Designing a nanobody against the kinase RsbW

The target is the serine/threonine-protein kinase RsbW from Shimia, or possibly one domain of it, and the binder is a nanobody. Every structure here is computed, and each mutation's effect is inferred from a model's assessment of the interface, with nothing measured.

Target sequence: MPQDYPRFTIQFSGTPQGVRRALSQIRSELGTAGASPDQMGRIETVMAEVLNNVVEHALAGQPNGLVETFGQRRQGDWAFQVRDSGQPLPKMRLPGEALPTVNTRREDLPEGGFGWAMVHMLTSDVSYSRQTGRNCLKFSVPDY

Starting nanobody: EVQLVESGGGLVQAGGSLRLSCVASGITDDKGLRAWYRQPPGNERDWVATILFGVTRYADSVKGRFTVSRDNAKNTLYLQMNSLEPEDTATYYCWDYNSDIWGQGTLVTVSS

The two are predicted to dock like this:
Amino acid sequence: MPQDYPRFTIQFSGTPQGVRRALSQIRSELGTAGASPDQMGRIETVMAEVLNNVVEHALAGQPNGLVETFGQRRQGDWAFQVRDSGQPLPKMRLPGEALPTVNTRREDLPEGGFGWAMVHMLTSDVSYSRQTGRNCLKFSVPDY
Amino acid sequence: EVQLVESGGGLVQAGGSLRLSCVASGITDDKGLRAWYRQPPGNERDWVATILFGVTRYADSVKGRFTVSRDNAKNTLYLQMNSLEPEDTATYYCWDYNSDIWGQGTLVTVSS
């Protein structure tokens, strides 16, 4: 039963400022839950890339779009869901591909650059679905 | 300004061990991606190992023999190299993703 494990829900406007406030709130929730500095860094890295991608692509042209972020501590990881009412995001998937080489020049990086590489390195159990006009991205960040 | 200084290289016999260090200087709270690369004589720079928030990845050629680790309090990246082979002879570099800065390298020579 997960009732002893921390959980949180954060809602914000899909703007860059909204993302910054949401990340600050996530950091606070993780601190209260006793997350280690490494776990905090992993989750912040992942969430920054994911939430910025939602705002940049799913909610393009929708300055009042709402984003919901759910976090749940579990045994051995943190589970996350990110939901929005934007357009479908065919490129929002986080493939399980190998990390790009670090010799790749910054200008030559694939879409998402090393931000996506870091997300792929740090996450597991990634899935994307769309129900009733809402995107839902699920993933977990293991404790490693 | 971030600077990276590698040390710990030298001459070692095959089967031996060596530990490299990379000290980062400058003001940084960033625990971002750090990596080891190596450049064998007359060859291109090859990826060796990466660490990010305690998560590590290794090139196939070094898995099980090399271990990357990091002491954030000392802002130091380590590469523990065990069961060294002559093919491991190279100049070893550390790299910081956020600043895109390389160290000047430390030479490792593995004799047969």

Residues are numbered sequentially along each chain, not by an antibody scheme. In the starting design, the nanobody's CDR2 loop lies against the target's helices. Its Thr50, Leu52, Val55 and Arg57 gather around target Met121, while Phe53 reaches target Asp38, Gly41 and Arg42. Leu33 in CDR1 touches target Met118, and Trp95 and Tyr97 in CDR3 rest on target Phe114. Framework residues Tyr37 and Arg45 form hydrogen bonds with a target loop at Val102 and Asn103. Each trial modifies the best design so far, initially this one.

1. What does L52H do? The binder's Leu52, in CDR2, packs against target Met118, Met121 and Leu122. Result: predicted binding is greatly reduced, and the model cannot place the binder with confidence. These three target side chains are nonpolar, so they probably make poor partners for a polar histidine ring.

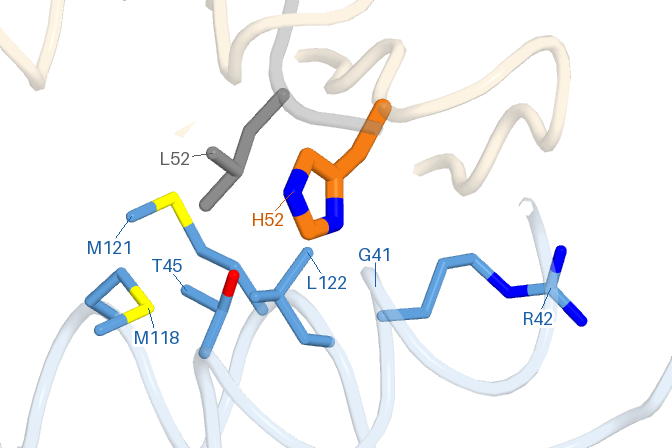
L52H near target Met118, Met121 and Leu122, with the old side chain gray, the new one orange and target residues blue. Each close-up shows one of several predicted models, with close polar atoms joined by dashes; the text counts only contacts that most of the models share.

2. How does L52Y fare, putting a larger aromatic ring where leucine meets the same three residues? Result: again predicted binding is sharply reduced, with no reliable pose. Tyrosine may be too bulky for the space, and its hydroxyl may lack a partner.

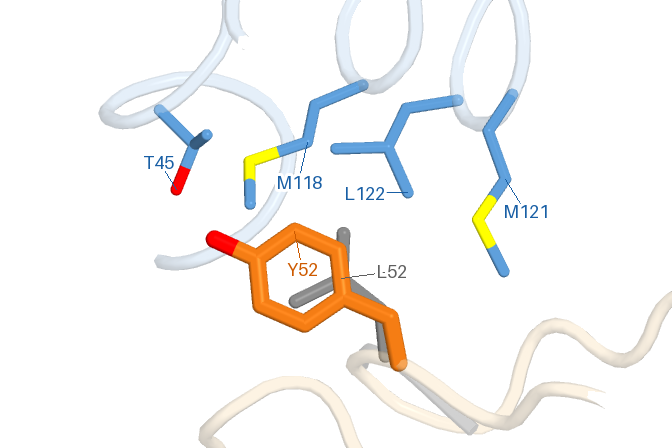
L52Y beside target Thr45, Met118, Met121 and Leu122.

3. What follows from L33G and F53L together? The binder's Leu33 touches target Met118, while Phe53 lies against Asp38, Gly41 and Arg42 and makes a backbone hydrogen bond to Arg42. Result: predicted binding is reduced. Gly33 has no lasting contact, and Leu53 keeps the hydrogen bond but no longer reaches Asp38. Both mutations remove nonpolar surface, so either could be responsible.

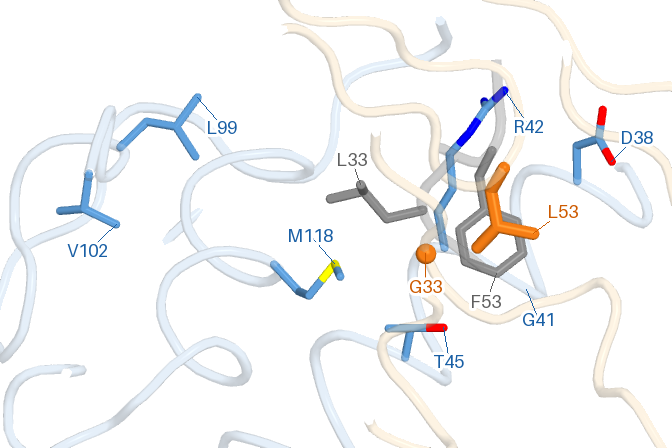
F53L and L33G with target Asp38, Gly41, Arg42 and Met118.

4. What about three conservative mutations, L52V, V55I and Y97F? The binder's Leu52 sits on the methionine-rich patch, Val55 touches target Arg42, Met121, Leu122 and Tyr144, and Tyr97 covers Phe114 and Met118. Result: predicted binding is greatly reduced, and the pose becomes uncertain. Valine may be too short to fill leucine's place, though the three effects cannot be separated.

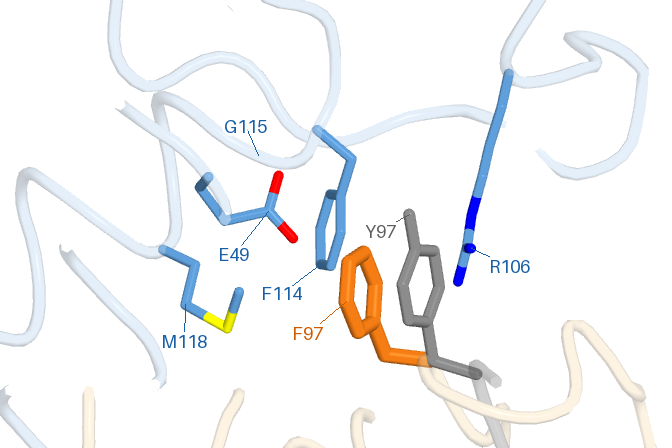
Y97F near target Phe114, Gly115 and Met118.

5. How does the design respond to D29N, G54D and Y97N? The binder's Asp29, in CDR1, has no stable contact, Gly54 in CDR2 grazes target Asp38 and Arg42, and Tyr97 packs on Phe114 and Met118. Result: predicted binding is improved, and all three mutations are carried forward. Asp54 forms a salt bridge with target Arg42, Asn97 only brushes the tyrosine's former partners, and Asn29 makes no steady contact. The binder shifts, so that Lys31 pairs with target Asp38, Leu33 reaches Met121 and Phe53 reaches Leu122. It gives up the hydrogen bonds from Phe53 and Arg57, along with Val55's contact with Leu122. The charge pair at Arg42 is a plausible contributor, but no mutation is tested alone.

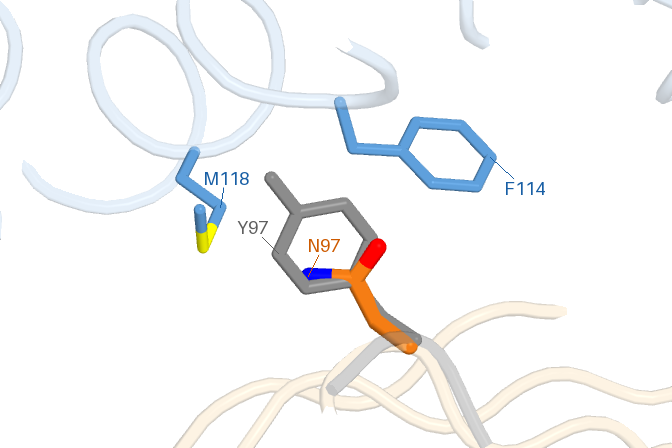
Y97N by target Phe114 and Met118, with the earlier binder overlaid on the variant's pose.

6. What is the effect of K31N, given that Lys31 in the binder's CDR1 now forms a salt bridge with target Asp38? Result: predicted binding is essentially unchanged, and the mutation is not kept. Asn31 makes no steady contact, so the bridge seems to add little, as is common for charge pairs exposed to water.

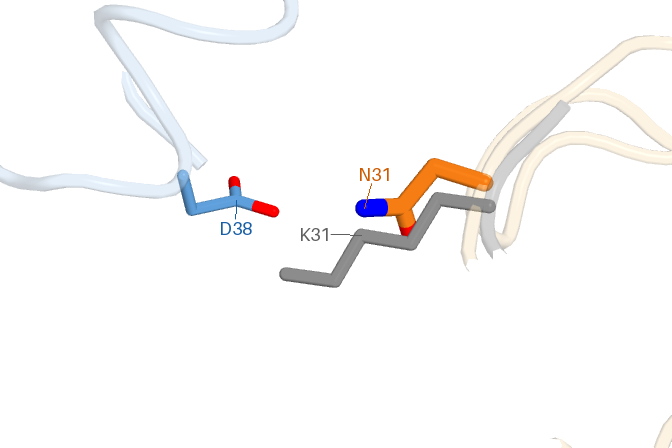
K31N next to target Asp38.

7. What happens with L33W? In the best design so far, Leu33 nestles against target Phe114, Met118 and Met121. Result: a large reduction in predicted binding. Trp33 keeps Met118 but trades the other two for Leu99 and Ala117, and the pose moves. Val55 regains target Leu122 and Arg57 its hydrogen bond to Met121, while the binder's framework Trp102 leaves target Arg106. The large ring probably pushes the binder out of its better fit.

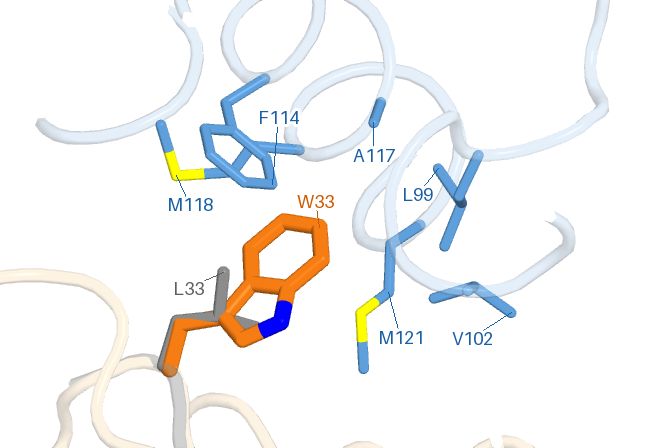
L33W among target Leu99, Phe114, Ala117, Met118 and Met121.

8. How do the subtler L33I and R57K compare? The binder's Leu33 has the same three partners, and Arg57 in CDR2 leans on target Met121. Result: predicted binding is reduced. Lys57 still touches Met121, but Ile33 exchanges Phe114 for Ala117. The pose shifts, gaining some packing while losing other contacts, including Phe53 on target Gly41 and the bridge to Asp38. Isoleucine branches closer to the backbone than leucine and may fit less well, although Lys57 could share the blame.

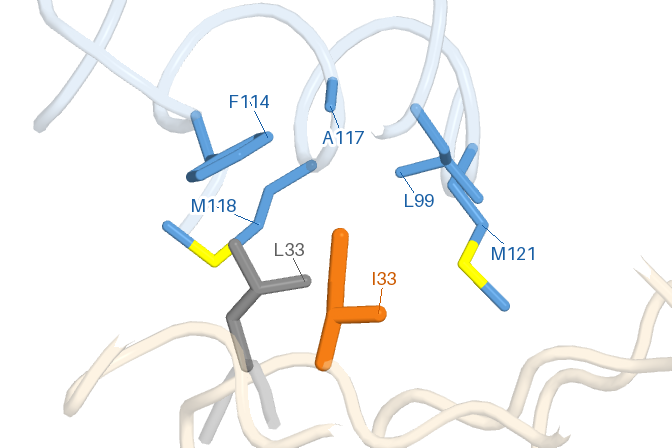
L33I with target Phe114, Ala117, Met118 and Met121.

9. What does L33Q do, placing a polar side chain of similar size where leucine meets target Phe114, Met118 and Met121? Result: predicted binding is greatly reduced, and no dependable pose emerges. Burying an amide among these nonpolar groups would likely cost it hydrogen bonds to water with little in return.

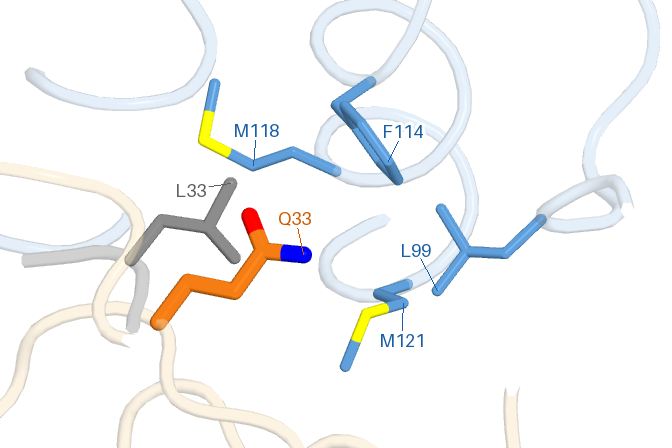
L33Q facing target Phe114, Met118 and Met121.

10. What if K31N is combined with N98D? The binder's Lys31 pairs with target Asp38, while Asn98 in CDR3 has no regular contact. Result: predicted binding is improved, and both mutations join the best design so far. Neither new residue holds on to the target, and the binder's Trp102 loses its contact with target Arg106. Since K31N alone was neutral, the gain probably comes from N98D or the combination, but the contacts do not explain it.

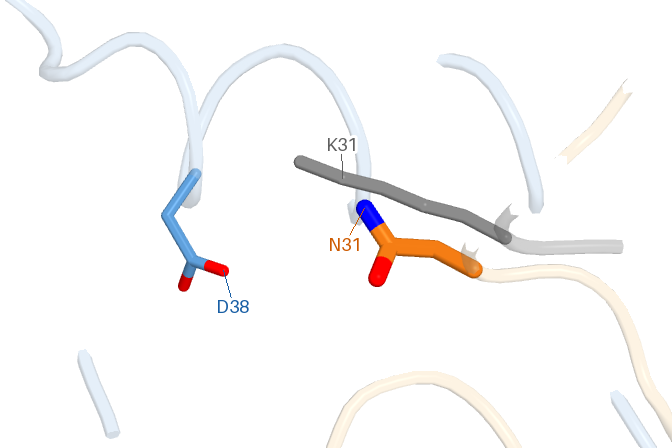
K31N shown with target Asp38.

11. How do L52I, V55I and D100Q fare? The binder's Leu52 packs on target Met118, Met121 and Leu122, Val55 touches Met121, and Asp100 in CDR3 makes a salt bridge with Arg106. Result: this time predicted binding is reduced. Ile52 keeps all three partners, Ile55 adds Leu122 and Tyr144, and Gln100 loses the bridge and merely skims Pro110. Isoleucine's shape may suit position 52 less well, but no single cause can be assigned.

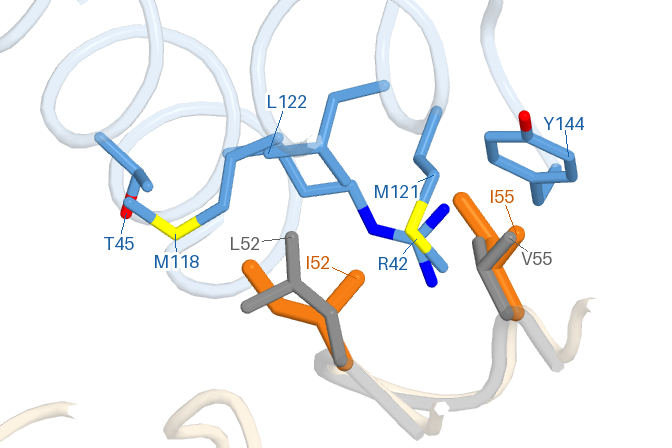
L52I and V55I near target Met118, Met121, Leu122 and Tyr144.

12. What about L52F, which offers a purely nonpolar ring to leucine's partners, target Met118, Met121 and Leu122? Result: predicted binding is greatly reduced. Phe52 touches all three and also Thr45, so an added contact need not mean a better fit. With histidine and tyrosine also faring badly, the site appears to disfavor rings, whatever their polarity.

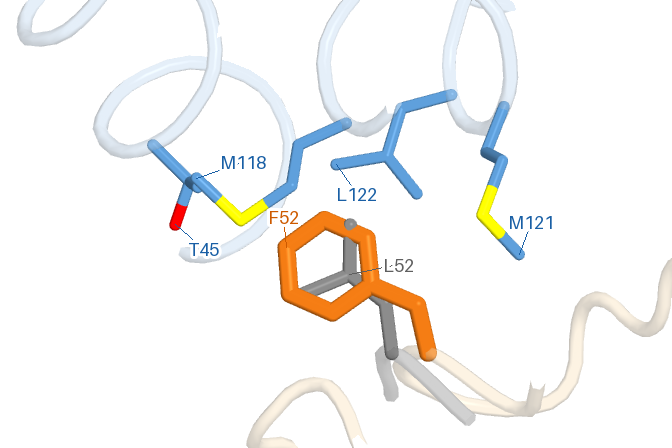
L52F against target Thr45, Met118, Met121 and Leu122.

13. What comes of L33Y, R57H and W95E? The binder's Leu33 rests on target Met118, Arg57 on Met121 and Trp95 on Phe114. Result: a steep reduction in predicted binding, with the model unsure where the binder sits. Tyrosine may crowd position 33 as tryptophan seems to, and glutamate puts a charge beside a nonpolar ring. Either could matter, as could His57.

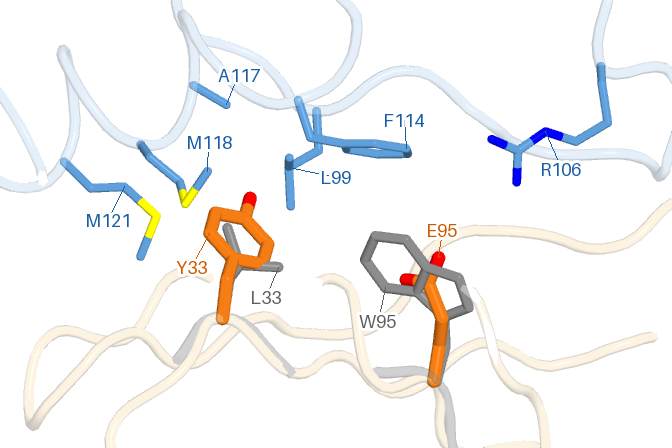
L33Y and W95E near target Phe114 and Met118, with the variant overlaid on the earlier design's pose.

14. How does the design take T50G and N97I? Thr50, in the binder's CDR2, packs against target Leu99 and Met121, while Asn97 lightly touches Phe114 and Met118. Result: predicted binding is reduced. Ile97 packs more fully on both partners, but Gly50 scarcely reaches Met121. Val55 moves from target Met121 to Leu122, and Arg57 gains a hydrogen bond to Met121's backbone. Removing the threonine may leave a gap, though Ile97 could also be unfavorable.

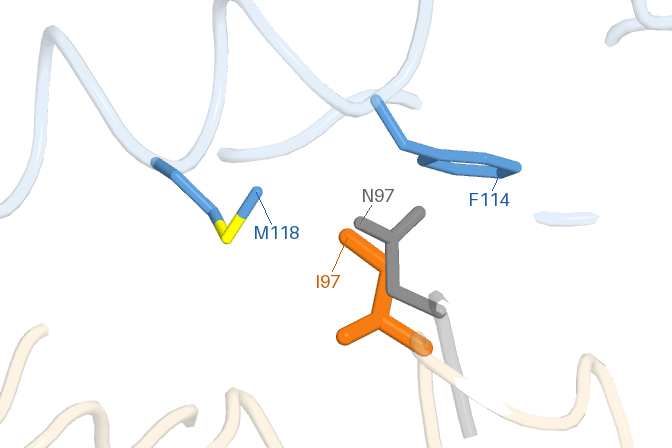
N97I beside target Phe114 and Met118.

15. What does the charge reversal D100K do, when the binder's Asp100 forms a salt bridge with target Arg106? Result: predicted binding is improved, and the mutation is kept. Lys100 has no steady contact with the target, so the contacts offer no explanation for the gain. The bridge is evidently dispensable in the model, which makes its loss a doubtful cause for the outcome of trial 11.

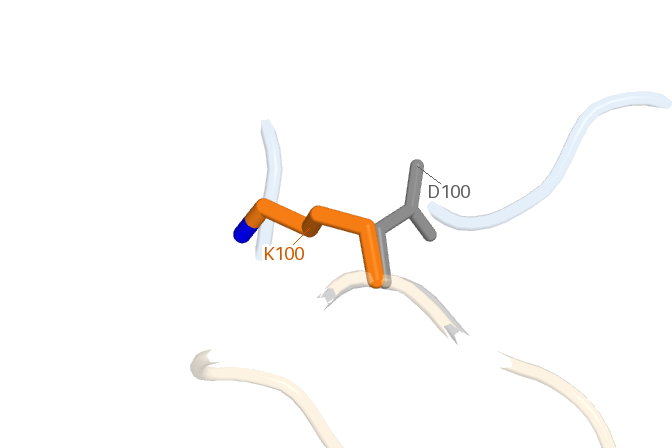
D100K, with the earlier binder overlaid on the variant's pose and no target residue near enough to draw.

16. What happens with R34M, R57K and N97K? The binder's Arg34, in CDR1, makes no stable contact, Arg57 lies on target Met121, and Asn97 now packs on Phe114. Result: predicted binding is reduced. Met34 stays clear of the target, Lys57 adds a salt bridge to target Glu97, and Lys97 extends to Met118, while the binder's Tyr37 loses its contact with Phe114. A charge at position 97 may sit poorly on this nonpolar surface, but the other mutations cannot be excluded.

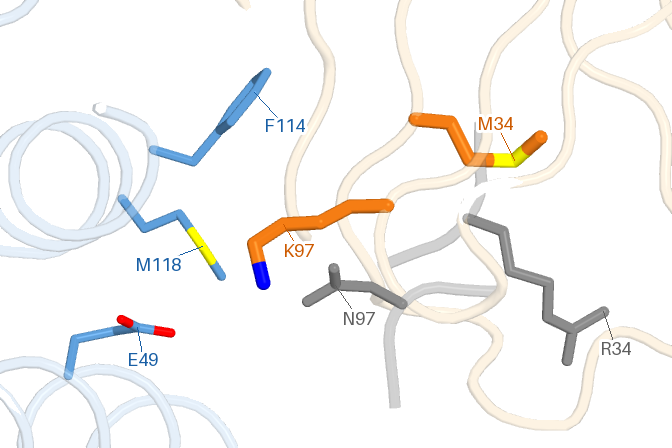
N97K and R34M with target Glu49, Phe114 and Met118.

17. What is the effect of W95F, a smaller ring where the binder's Trp95 packs against target Pro110 and Phe114? Result: predicted binding is about unchanged, so tryptophan stays. Phe95 keeps both contacts and adds Leu109, suggesting that either aromatic side chain can cover this surface.

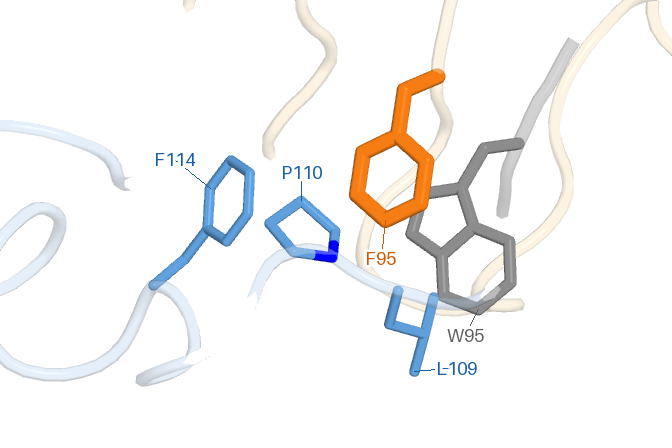
W95F near target Leu109, Pro110 and Phe114.

The best design overall comes from trial 15 and carries D29N, K31N, G54D, Y97N, N98D and D100K. Its predicted binding is greatly improved over the start, and its interface is modelled with confidence.

Final nanobody: EVQLVESGGGLVQAGGSLRLSCVASGITNDNGLRAWYRQPPGNERDWVATILFDVTRYADSVKGRFTVSRDNAKNTLYLQMNSLEPEDTATYYCWDNDSKIWGQGTLVTVSS

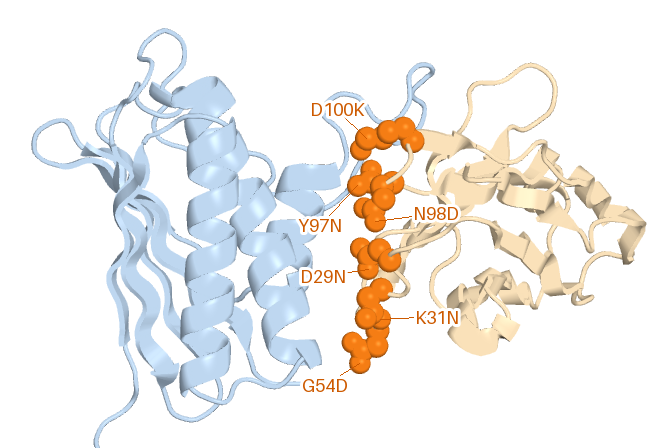
The whole final complex, with the target pale blue, the binder pale orange and side chains that differ from the start as orange spheres.

The predictions favor a binder that closely fits the target's nonpolar helical surface of Phe114, Met118, Met121 and Leu122. Leucine is preferred at binder positions 33 and 52, where every design with a replacement fares worse. The clearest things to avoid are rings at 52 and a very bulky or polar side chain at 33. The evidence against smaller residues and isoleucine comes only from combined mutations.

Around this core, the favored design keeps Thr50, Val55 and Arg57 on target Met121. It has tryptophan at 95, where phenylalanine serves about as well, and a small, neutral asparagine at 97, both against target Phe114. Framework residues Tyr37, Arg45 and Trp102 cover target Leu109. At the edge, Phe53 and the acidic Asp54 meet target Arg42, though neither is tested alone. Salt bridges to target Asp38 and Arg106 appear unnecessary, and the models favor Asp98 and Lys100 without steady contact from either. Above all, they favor preserving the fit of the two leucines over simply adding contacts.